Editing a minibinder against CheX

The target is CheX, a chemotaxis signal relay protein from Rhodobacterales, and the sequence here may be one domain of it.

Target sequence: MDDVLKLPETMDVARARTLFDDLFRRRGTPLTIDASRVEKASALAVEVMVASARQWRSDGISFAIAPMSDAMLETCGGLGLDPGTFMPAHAPIAKEGGAR

The binder is an 84-residue minibinder.

Starting sequence: SSKSLKELVLERFKQVEEFFPDLSDEEKVDVLFGLIQDEVIEKPGGLEELKKIVKEVRGKFTPKQREFAKKRLKKLEKIVKKLQ

The predicted pose of the binder on its target:
Amino acid sequence: MDDVLKLPETMDVARARTLFDDLFRRRGTPLTIDASRVEKASALAVEVMVASARQWRSDGISFAIAPMSDAMLETCGGLGLDPGTFMPAHAPIAKEGGAR
Amino acid sequence: SSKSLKELVLERFKQVEEFFPDLSDEEKVDVLFGLIQDEVIEKPGGLEELKKIVKEVRGKFTPKQREFAKKRLKKLEKIVKKLQ
């Protein structure tokens, strides 16, 4: 069983706090966030996910947010986030750690 | 072990700074307050204690973070008054 965090339909501030705590406890382990059911997400939830994607990649540990619902993608776009910020193959992070 | 609200605030802020290096000063404060909000709202006297803590540890914040923290304290004050 892979480490998968399945997000609920609504990622309000309280659920974003829970997500942060889960991510904090799971640092250092490969992780996939399943955002396929998300219909509403607070800016805090998105920021937590983006920051975590950057942190895992800086650590050199596998991280992905997949799948993402259309609503989740629209929320990220509305916040001005580059889709590559939390995608598995972010080029700037890959360049730093990808000299293989 | 049991943690004071001050220790929780400082620990949460350190976590935010360590795990979210790419966030702006405003975003870091927003995440911090989101992470501690329930502790403050649900605890009798929590808002008054948080106000004291923010002043006590102001040196840990940048000037912009202090501005944003004051704004978030006012928002929390409105929430707490509605619940009390």

The site is a mostly helical face of CheX, where nonpolar Phe20, Phe24, Leu44 and Ala51 lie among charged Arg17, Asp21, Arg27 and Glu47. None of these binders has been made or tested, and all structures and binding effects are predictions.

Each mutant is built from and compared with the reference, the best design so far, beginning with the starting sequence. Edited residues always belong to the binder, and the residues they touch belong to the target. Both chains have a Phe20.

Problem 1. The edits are Phe20 to Tyr, Asp22 to Glu, Leu35 to Phe and Asp38 to Glu. Binder Phe20 touches target Phe20 and Ala51, Asp22 grazes Arg54, Leu35 meets Arg17 and Phe20, and Asp38 pairs with Arg17. By your estimate, is binding strengthened, weakened or preserved? Solution. Weakened, by the computed estimate. The mutant has no reliable placement on CheX. Every side chain grows, so crowding is possible, but no edit can be singled out.

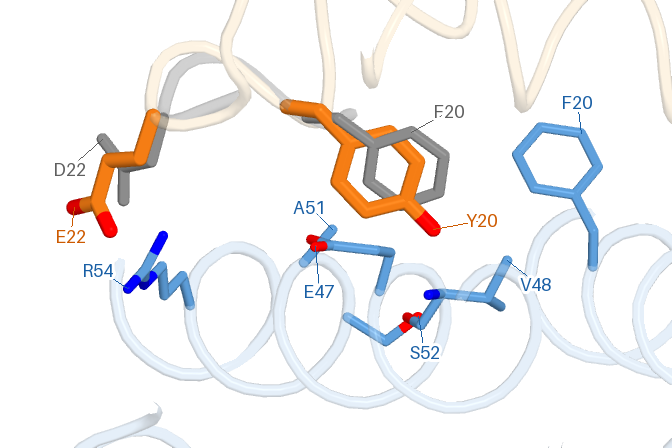
Phe20 to Tyr and Asp22 to Glu near target Phe20, Ala51 and Arg54, with old side chains gray, new ones orange and target residues blue. Dashes in these pictures mark polar contacts in a single prediction; the text goes by what most predictions agree on, which may be fewer bonds.

Problem 2. Loop residue Asp22, which just brushes Arg54, becomes Tyr. Does the binder attach better? Solution. No, it is predicted to attach less well, and its position becomes uncertain. So faint a contact explains little, though the loop may favor a small acidic residue over a ring.

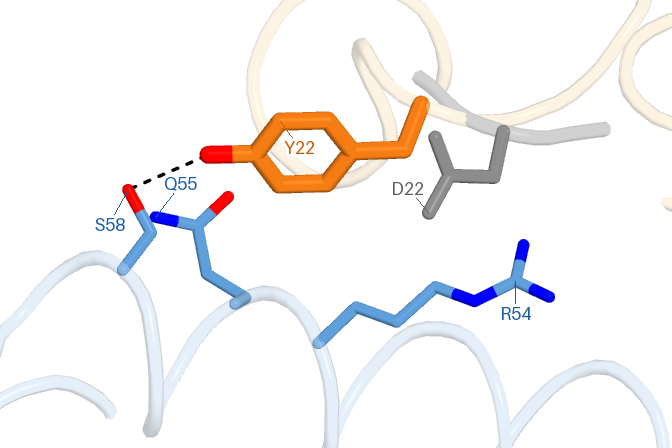
Asp22 to Tyr beside target Arg54, Gln55 and Ser58.

Problem 3. Say we change Phe19 to Arg in the first helix, where the ring rests against Phe24 and Arg27. Gain, loss or no real change? Solution. No real change is predicted, so the reference stays. Arg19 lies against target Phe20 and Phe24, forms a salt bridge with Asp21, and makes backbone hydrogen bonds with Phe20 and Arg27. Binder Asp22 gains contacts with Gln55 and Ser58, while Gln15 leaves Phe24. The polar gains may only offset the cost of placing a charge among nonpolar residues.

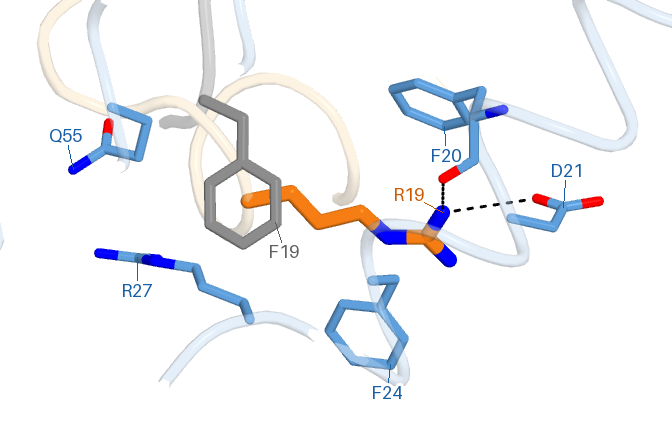
Phe19 to Arg near target Phe20, Asp21, Phe24 and Arg27.

Problem 4. This mutant combines Gln15 to Glu, Glu27 to His, Gly34 to Met and Asp38 to Tyr. Gln15 touches Phe20 and Phe24, Glu27 sits against like-charged Glu47, Gly34 skims Val13, Arg17 and Leu44, and Asp38 pairs with Arg17. Is binding predicted to strengthen or weaken? Solution. It is predicted to weaken, with no dependable binding geometry. Tyr cannot keep the salt bridge, and Met may lack room where glycine sat.

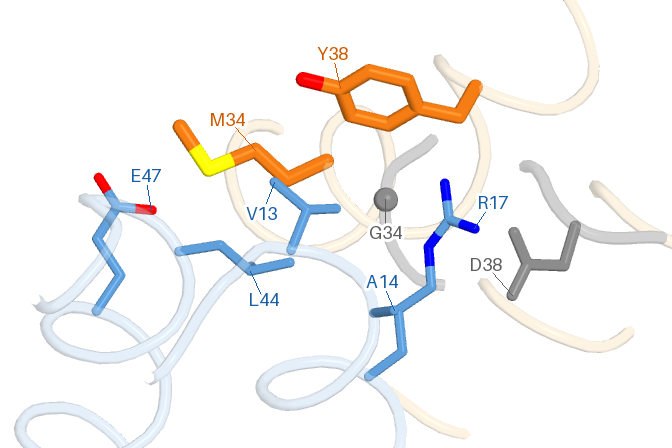
Gly34 to Met and Asp38 to Tyr facing target Val13, Arg17 and Leu44.

Problem 5. Arg12, in the first helix, forms a salt bridge with Asp21, touches Phe20 and lies near like-charged Arg17. Is Arg12 to Met likely to be harmful? Solution. Yes, harm is predicted, and the complex is poorly defined. The bridge to Asp21 probably matters more than relief from repulsion by Arg17.

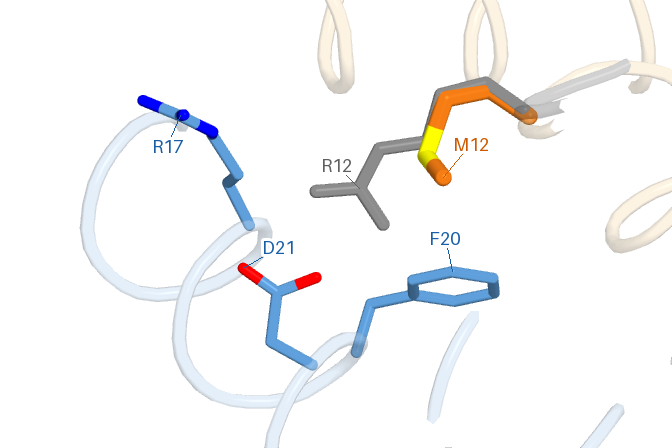
Arg12 to Met beside target Arg17, Phe20 and Asp21.

Problem 6. Take Arg12 to Lys, Gln15 to Met, Phe20 to Trp and Glu27 to Asp. The old residues meet, respectively, Asp21 and Phe20, Phe20 and Phe24, Phe20 and Ala51, and Glu47. Is this mutant worth pursuing? Solution. No, it is predicted to bind worse, without a clear docking position. Charges are conserved, so shape may be responsible, perhaps the bulk of Trp or the shorter reach of Lys.

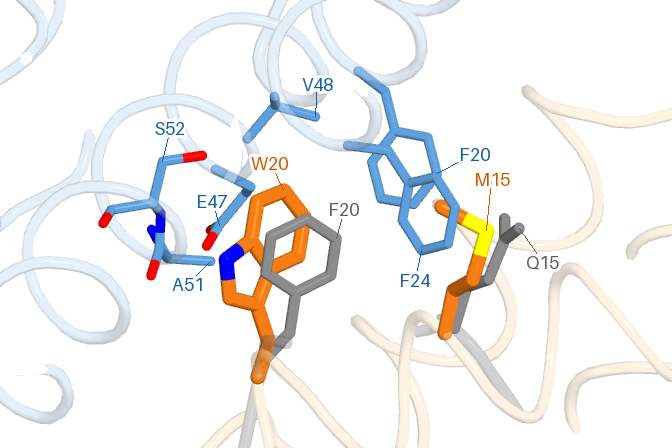
Phe20 to Trp and Gln15 to Met near target Phe20, Phe24 and Ala51.

Problem 7. Two edits fall in the second helix: Glu27 to Lys, next to Glu47, and Leu35 to Glu, against Arg17 and Phe20. Do they strengthen, weaken or preserve binding? Solution. They weaken it, by this estimate, and the binder finds no settled position. Both new charges look complementary to the target, but losing leucine's nonpolar cover of Phe20 may cost more than they return.

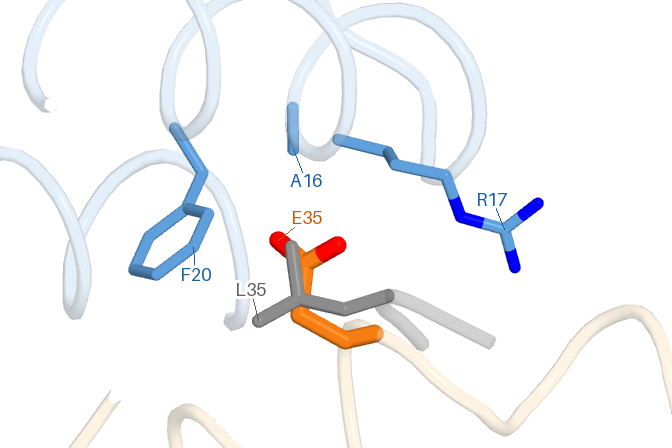
Leu35 to Glu beside target Arg17 and Phe20.

Problem 8. The edits are Phe19 to Leu, where the ring meets Phe24 and Arg27, and Asp38 to Glu, at the salt bridge with Arg17. Does the binder attach better? Solution. Yes, it is predicted to attach far better, and this mutant becomes the reference. Leu19 nestles among target Phe20, Leu23, Phe24, Arg27 and Trp56. Glu38 keeps the bridge and reaches Val13. Binder Glu18 now touches Phe24, and Asp22 hydrogen-bonds to Gln55. Branched leucine may seat more easily in this largely nonpolar pocket than a flat ring, though this mutant does not separate the edits.

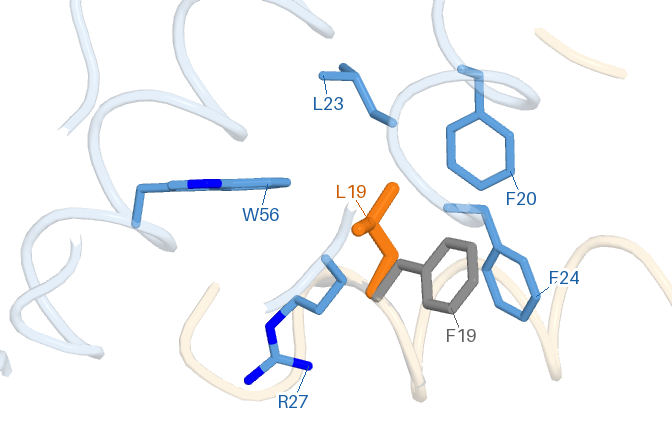
Phe19 to Leu among target Phe20, Leu23, Phe24, Arg27 and Trp56.

Problem 9. Say we make Val16 to Ala, Glu18 to Asn, Gly34 to Ala and Glu38 to Asp. Val16 touches Phe20, Glu18 meets Phe24 and Arg27, Gly34 skims Val13 and Leu44, and Glu38 contacts Val13 and Arg17. Gain, loss or no real change? Solution. A large predicted loss, with no trustworthy model of the complex. Shortening residues 16 and 18 may uncover the target's phenylalanines, or Ala34 may crowd its surface.

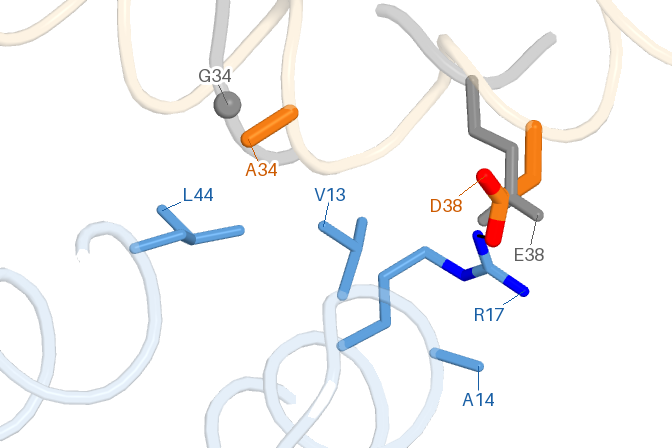
Glu38 to Asp and Gly34 to Ala near target Val13, Arg17 and Leu44.

Problem 10. Consider Val16 to Ile, Leu19 to Phe, Phe20 to His and Glu27 to Gly. Val16 touches Phe20, Leu19 fills the pocket, binder Phe20 meets target Phe20, Ala51, Ser52 and Gln55, and Glu27 now pairs with Arg54. Stronger or weaker? Solution. Binding is predicted to be much weaker, and the placement is unresolved. Glycine removes a salt bridge and may loosen the helix, while the other edits disturb the nonpolar center.

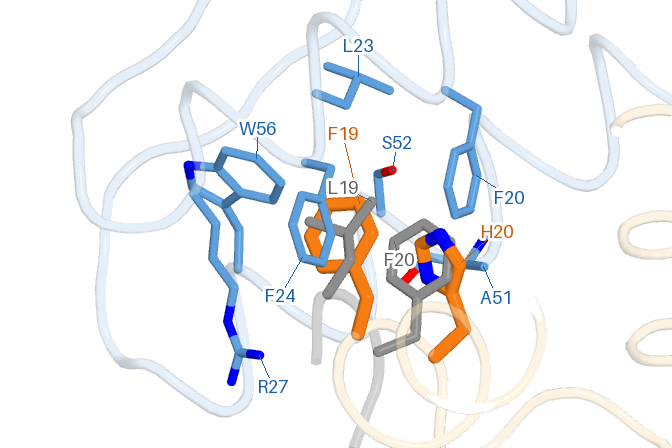
Leu19 to Phe and Phe20 to His near target Phe20, Phe24, Ala51 and Trp56.

Problem 11. Leu19 to Gln alters the pocket residue, and Ser24 to Tyr alters a loop residue with no lasting target contact. Is the pair likely to be harmful? Solution. Yes, it is predicted to harm binding. Gln19 touches target Phe20 and Phe24 and hydrogen-bonds to the Phe20 backbone, but misses Leu23, Arg27 and Trp56. Binder Gln15 and Glu18 also leave Phe24. Tyr24 reaches Arg54, and binder Val31 and Arg72 engage Glu47, apparently too little to repay a poorly filled pocket.

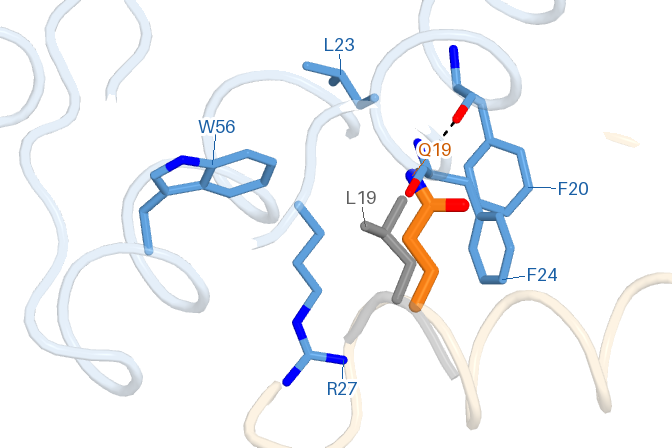
Leu19 to Gln among target Phe20, Leu23, Phe24 and Trp56.

Problem 12. The edits are Leu19 to Phe in the pocket, Phe20 to Asp over Ala51, Glu38 to Asn at the Arg17 bridge, and Glu39 to Asp, which only grazes Arg17. Is this mutant worth pursuing? Solution. No, it is predicted to bind far worse, and its orientation is uncertain. A charge against Ala51 and the lost bridge are both plausible causes.

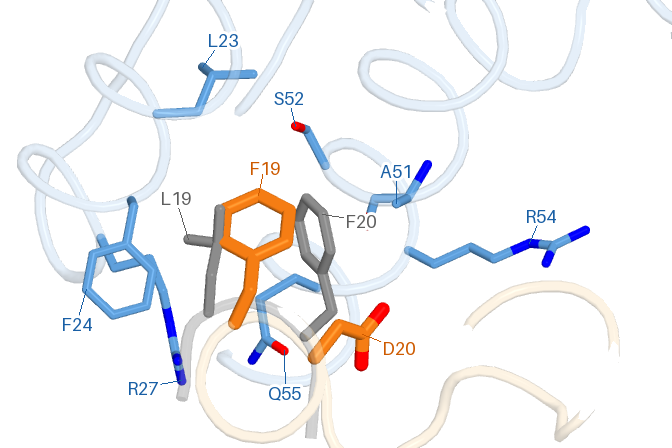
Leu19 to Phe and Phe20 to Asp near target Phe24, Ala51 and Gln55.

Problem 13. Val16 to Trp and Leu35 to Asp both replace residues touching target Phe20, and Leu35 also meets Arg17. Is binding strengthened, weakened or preserved? Solution. Greatly weakened, by this estimate. Trp16 reaches Phe20, Val48 and Ala51, while Asp35 pairs with Arg17 and touches Leu44. However, binder residues 31 and 35 lose Phe20, and Glu38 loses its bridge. The new contacts seem to displace more useful ones.

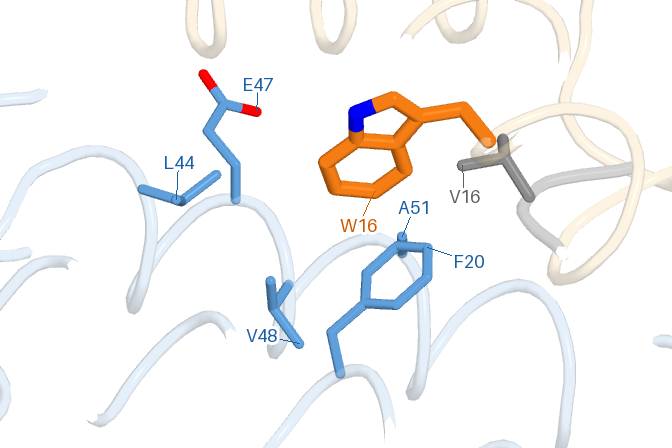
Val16 to Trp near target Phe20, Val48 and Ala51.

Problem 14. Take Glu18 to Arg, Pro21 to Asn, Lys28 to Gln and Leu35 to Glu. Glu18 meets Phe24 and Arg27, Pro21 touches Gln55, Lys28 has no regular partner, and Leu35 covers Arg17 and Phe20. Does the binder attach better? Solution. No, it is predicted to attach far less well, with no convincing docked arrangement. An acid at 35 again accompanies a loss, though Arg18 might also repel target Arg27.

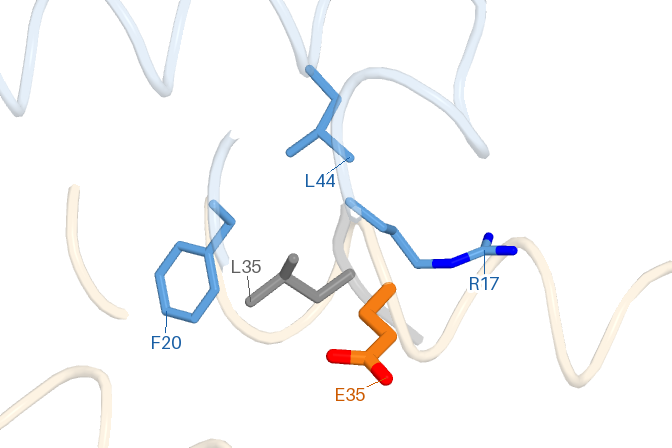
Leu35 to Glu near target Arg17, Phe20 and Leu44.

Problem 15. Say we introduce Leu19 to Lys in the pocket, Leu35 to Tyr against Arg17 and Phe20, Glu38 to Arg at the Arg17 bridge, and Lys51 to Leu, a third-helix position without persistent target contact. Gain, loss or no real change? Solution. A large loss is predicted, and the binder cannot be placed reliably. Arg38 would face a like charge, and Lys19 would bring a charge into a greasy pocket.

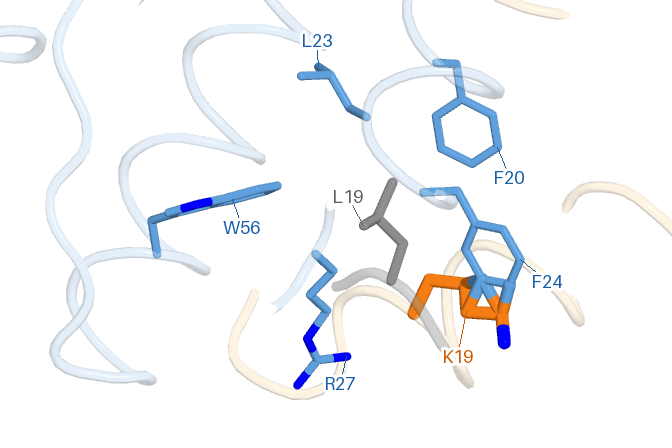
Leu19 to Lys among target Phe20, Leu23, Phe24 and Trp56.

Problem 16. The only edit is Phe20 to Val, in the loop, where the ring touches target Phe20, Ala51, Ser52 and Gln55. Does binding strengthen or weaken? Solution. It is predicted to strengthen, giving a new reference. Val20 keeps only Ala51 and Gln55, and binder Glu18 loses its backbone hydrogen bond to Arg27. These contacts do not explain the gain, but the ring appears dispensable.

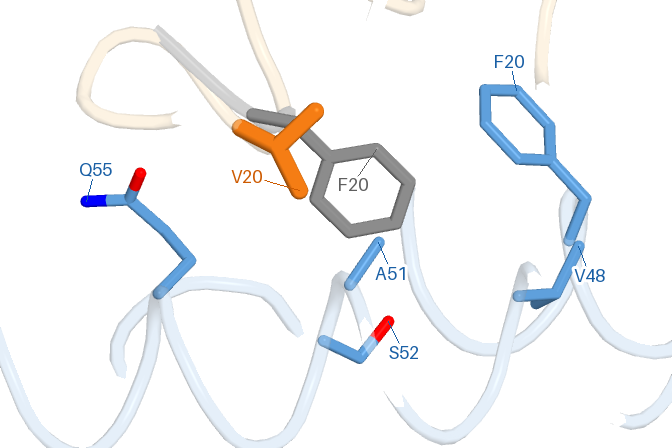
Phe20 to Val near target Phe20, Ala51, Ser52 and Gln55.

Problem 17. The edits are Ser2 to Asn, Phe13 to Leu, Val20 to Phe and Glu38 to Asp. Neither Ser2 nor Phe13 steadily touches CheX, Val20 meets Ala51 and Gln55, and Glu38 meets Val13 and Arg17. Are they likely to be harmful? Solution. No, they are predicted to help, and all four pass into the new reference. Binder Phe20 regains target Phe20 and Ser52, while Asp38 keeps the bridge but leaves Val13. Valine previously outperformed the ring, so restoring it is no obvious explanation. Asn2 and Leu13 still make no lasting contact, though Leu13 might adjust the binder's own packing.

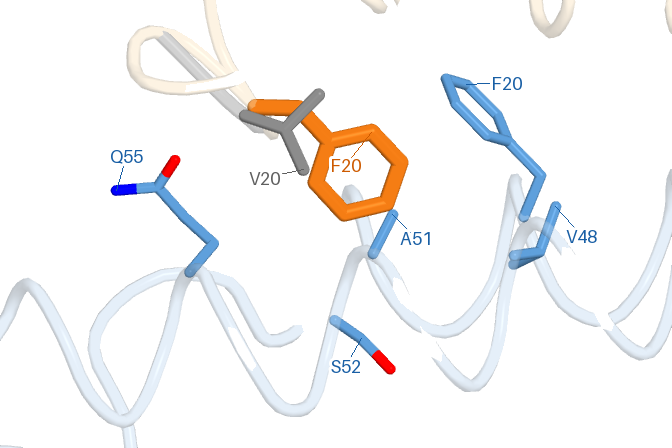
Val20 to Phe near target Phe20, Ala51, Ser52 and Gln55.

Problem 18. Loop residue Leu23 rests against Ala51. Is the Leu23 to Phe mutant worth pursuing? Solution. No, it is predicted to bind worse. Phe23 keeps Ala51 and adds Arg54, so the contacts do not account for the loss. The ring may simply fit less comfortably.

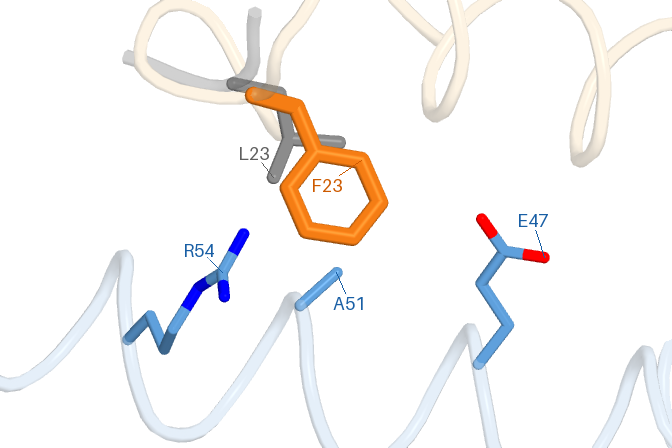
Leu23 to Phe beside target Glu47, Ala51 and Arg54.

Problem 19. Consider Gln15 to His, Leu19 to Phe, Glu27 to Pro and Asp30 to Met. Gln15 touches Phe20 and Phe24, Leu19 fills the pocket, Glu27 pairs with Arg54, and Asp30 lies near like-charged Glu47. Is binding strengthened, weakened or preserved? Solution. Greatly weakened, by this estimate. His15 and Phe19 keep their predecessors' partners, Pro27 touches Glu47, and Met30 meets Ala43 and Glu47. Binder Glu18 regains its bond to Arg27, and Val31 reaches Leu44. However, the Arg54 bridge disappears and binder Asp22 lets go of Gln55. Those losses, or strain from proline in the helix, may be responsible.

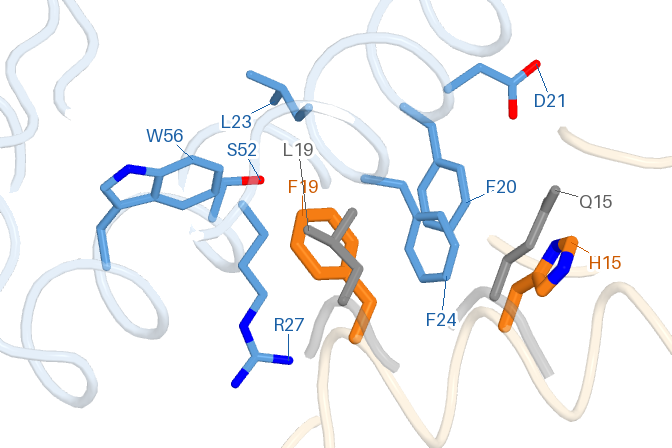
Leu19 to Phe and Gln15 to His near target Phe20, Phe24 and Trp56.

The best design is mutant 17, predicted to bind far better than the start, with a well-defined interface. Its net edits are Ser2 to Asn, Phe13 to Leu and Phe19 to Leu, and only the last directly touches CheX.

Final sequence: SNKSLKELVLERLKQVEELFPDLSDEEKVDVLFGLIQDEVIEKPGGLEELKKIVKEVRGKFTPKQREFAKKRLKKLEKIVKKLQ

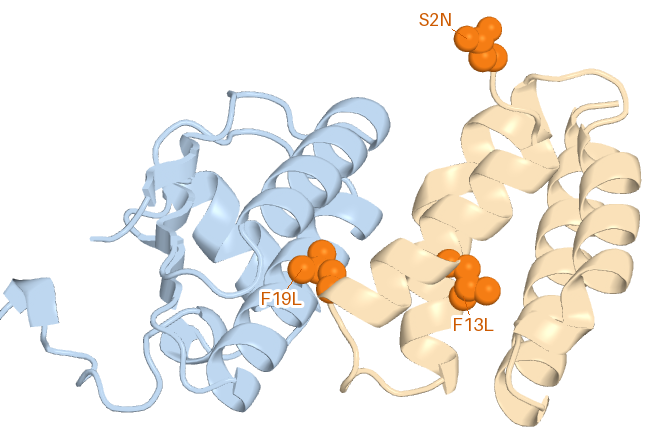
The final complex, with the target pale blue, the binder pale orange and side chains that differ from the start as orange spheres.

The predictions favor a binder with moderately sized nonpolar side chains at the center of this site. Leucine at 19 suits the pocket formed by target Phe20, Leu23, Phe24, Arg27 and Trp56. Binder Val16, Val31 and Leu35 cover target Phe20, while Gln15 and Glu18 lie against Phe24. Over target Ala51, binder position 20 accepts Val or Phe, and position 23 prefers Leu to Phe.

Around that center, the predictions favor polar partners: binder Arg12 for target Asp21, Asp or Glu at 38 for Arg17, Glu27 for Arg54, and Asp22 for Gln55 and Ser58.

Single edits argue against Met at 12, Tyr at 22 and Phe at 23. Less certainly, because other edits came with them, the predictions disfavor acids at 35, polar residues at 20, Gln or Lys at 19, Trp at 16 and any loss of the acid at 27 or 38. Extra contacts alone are a poor guide to predicted binding on this surface, especially when they displace existing ones.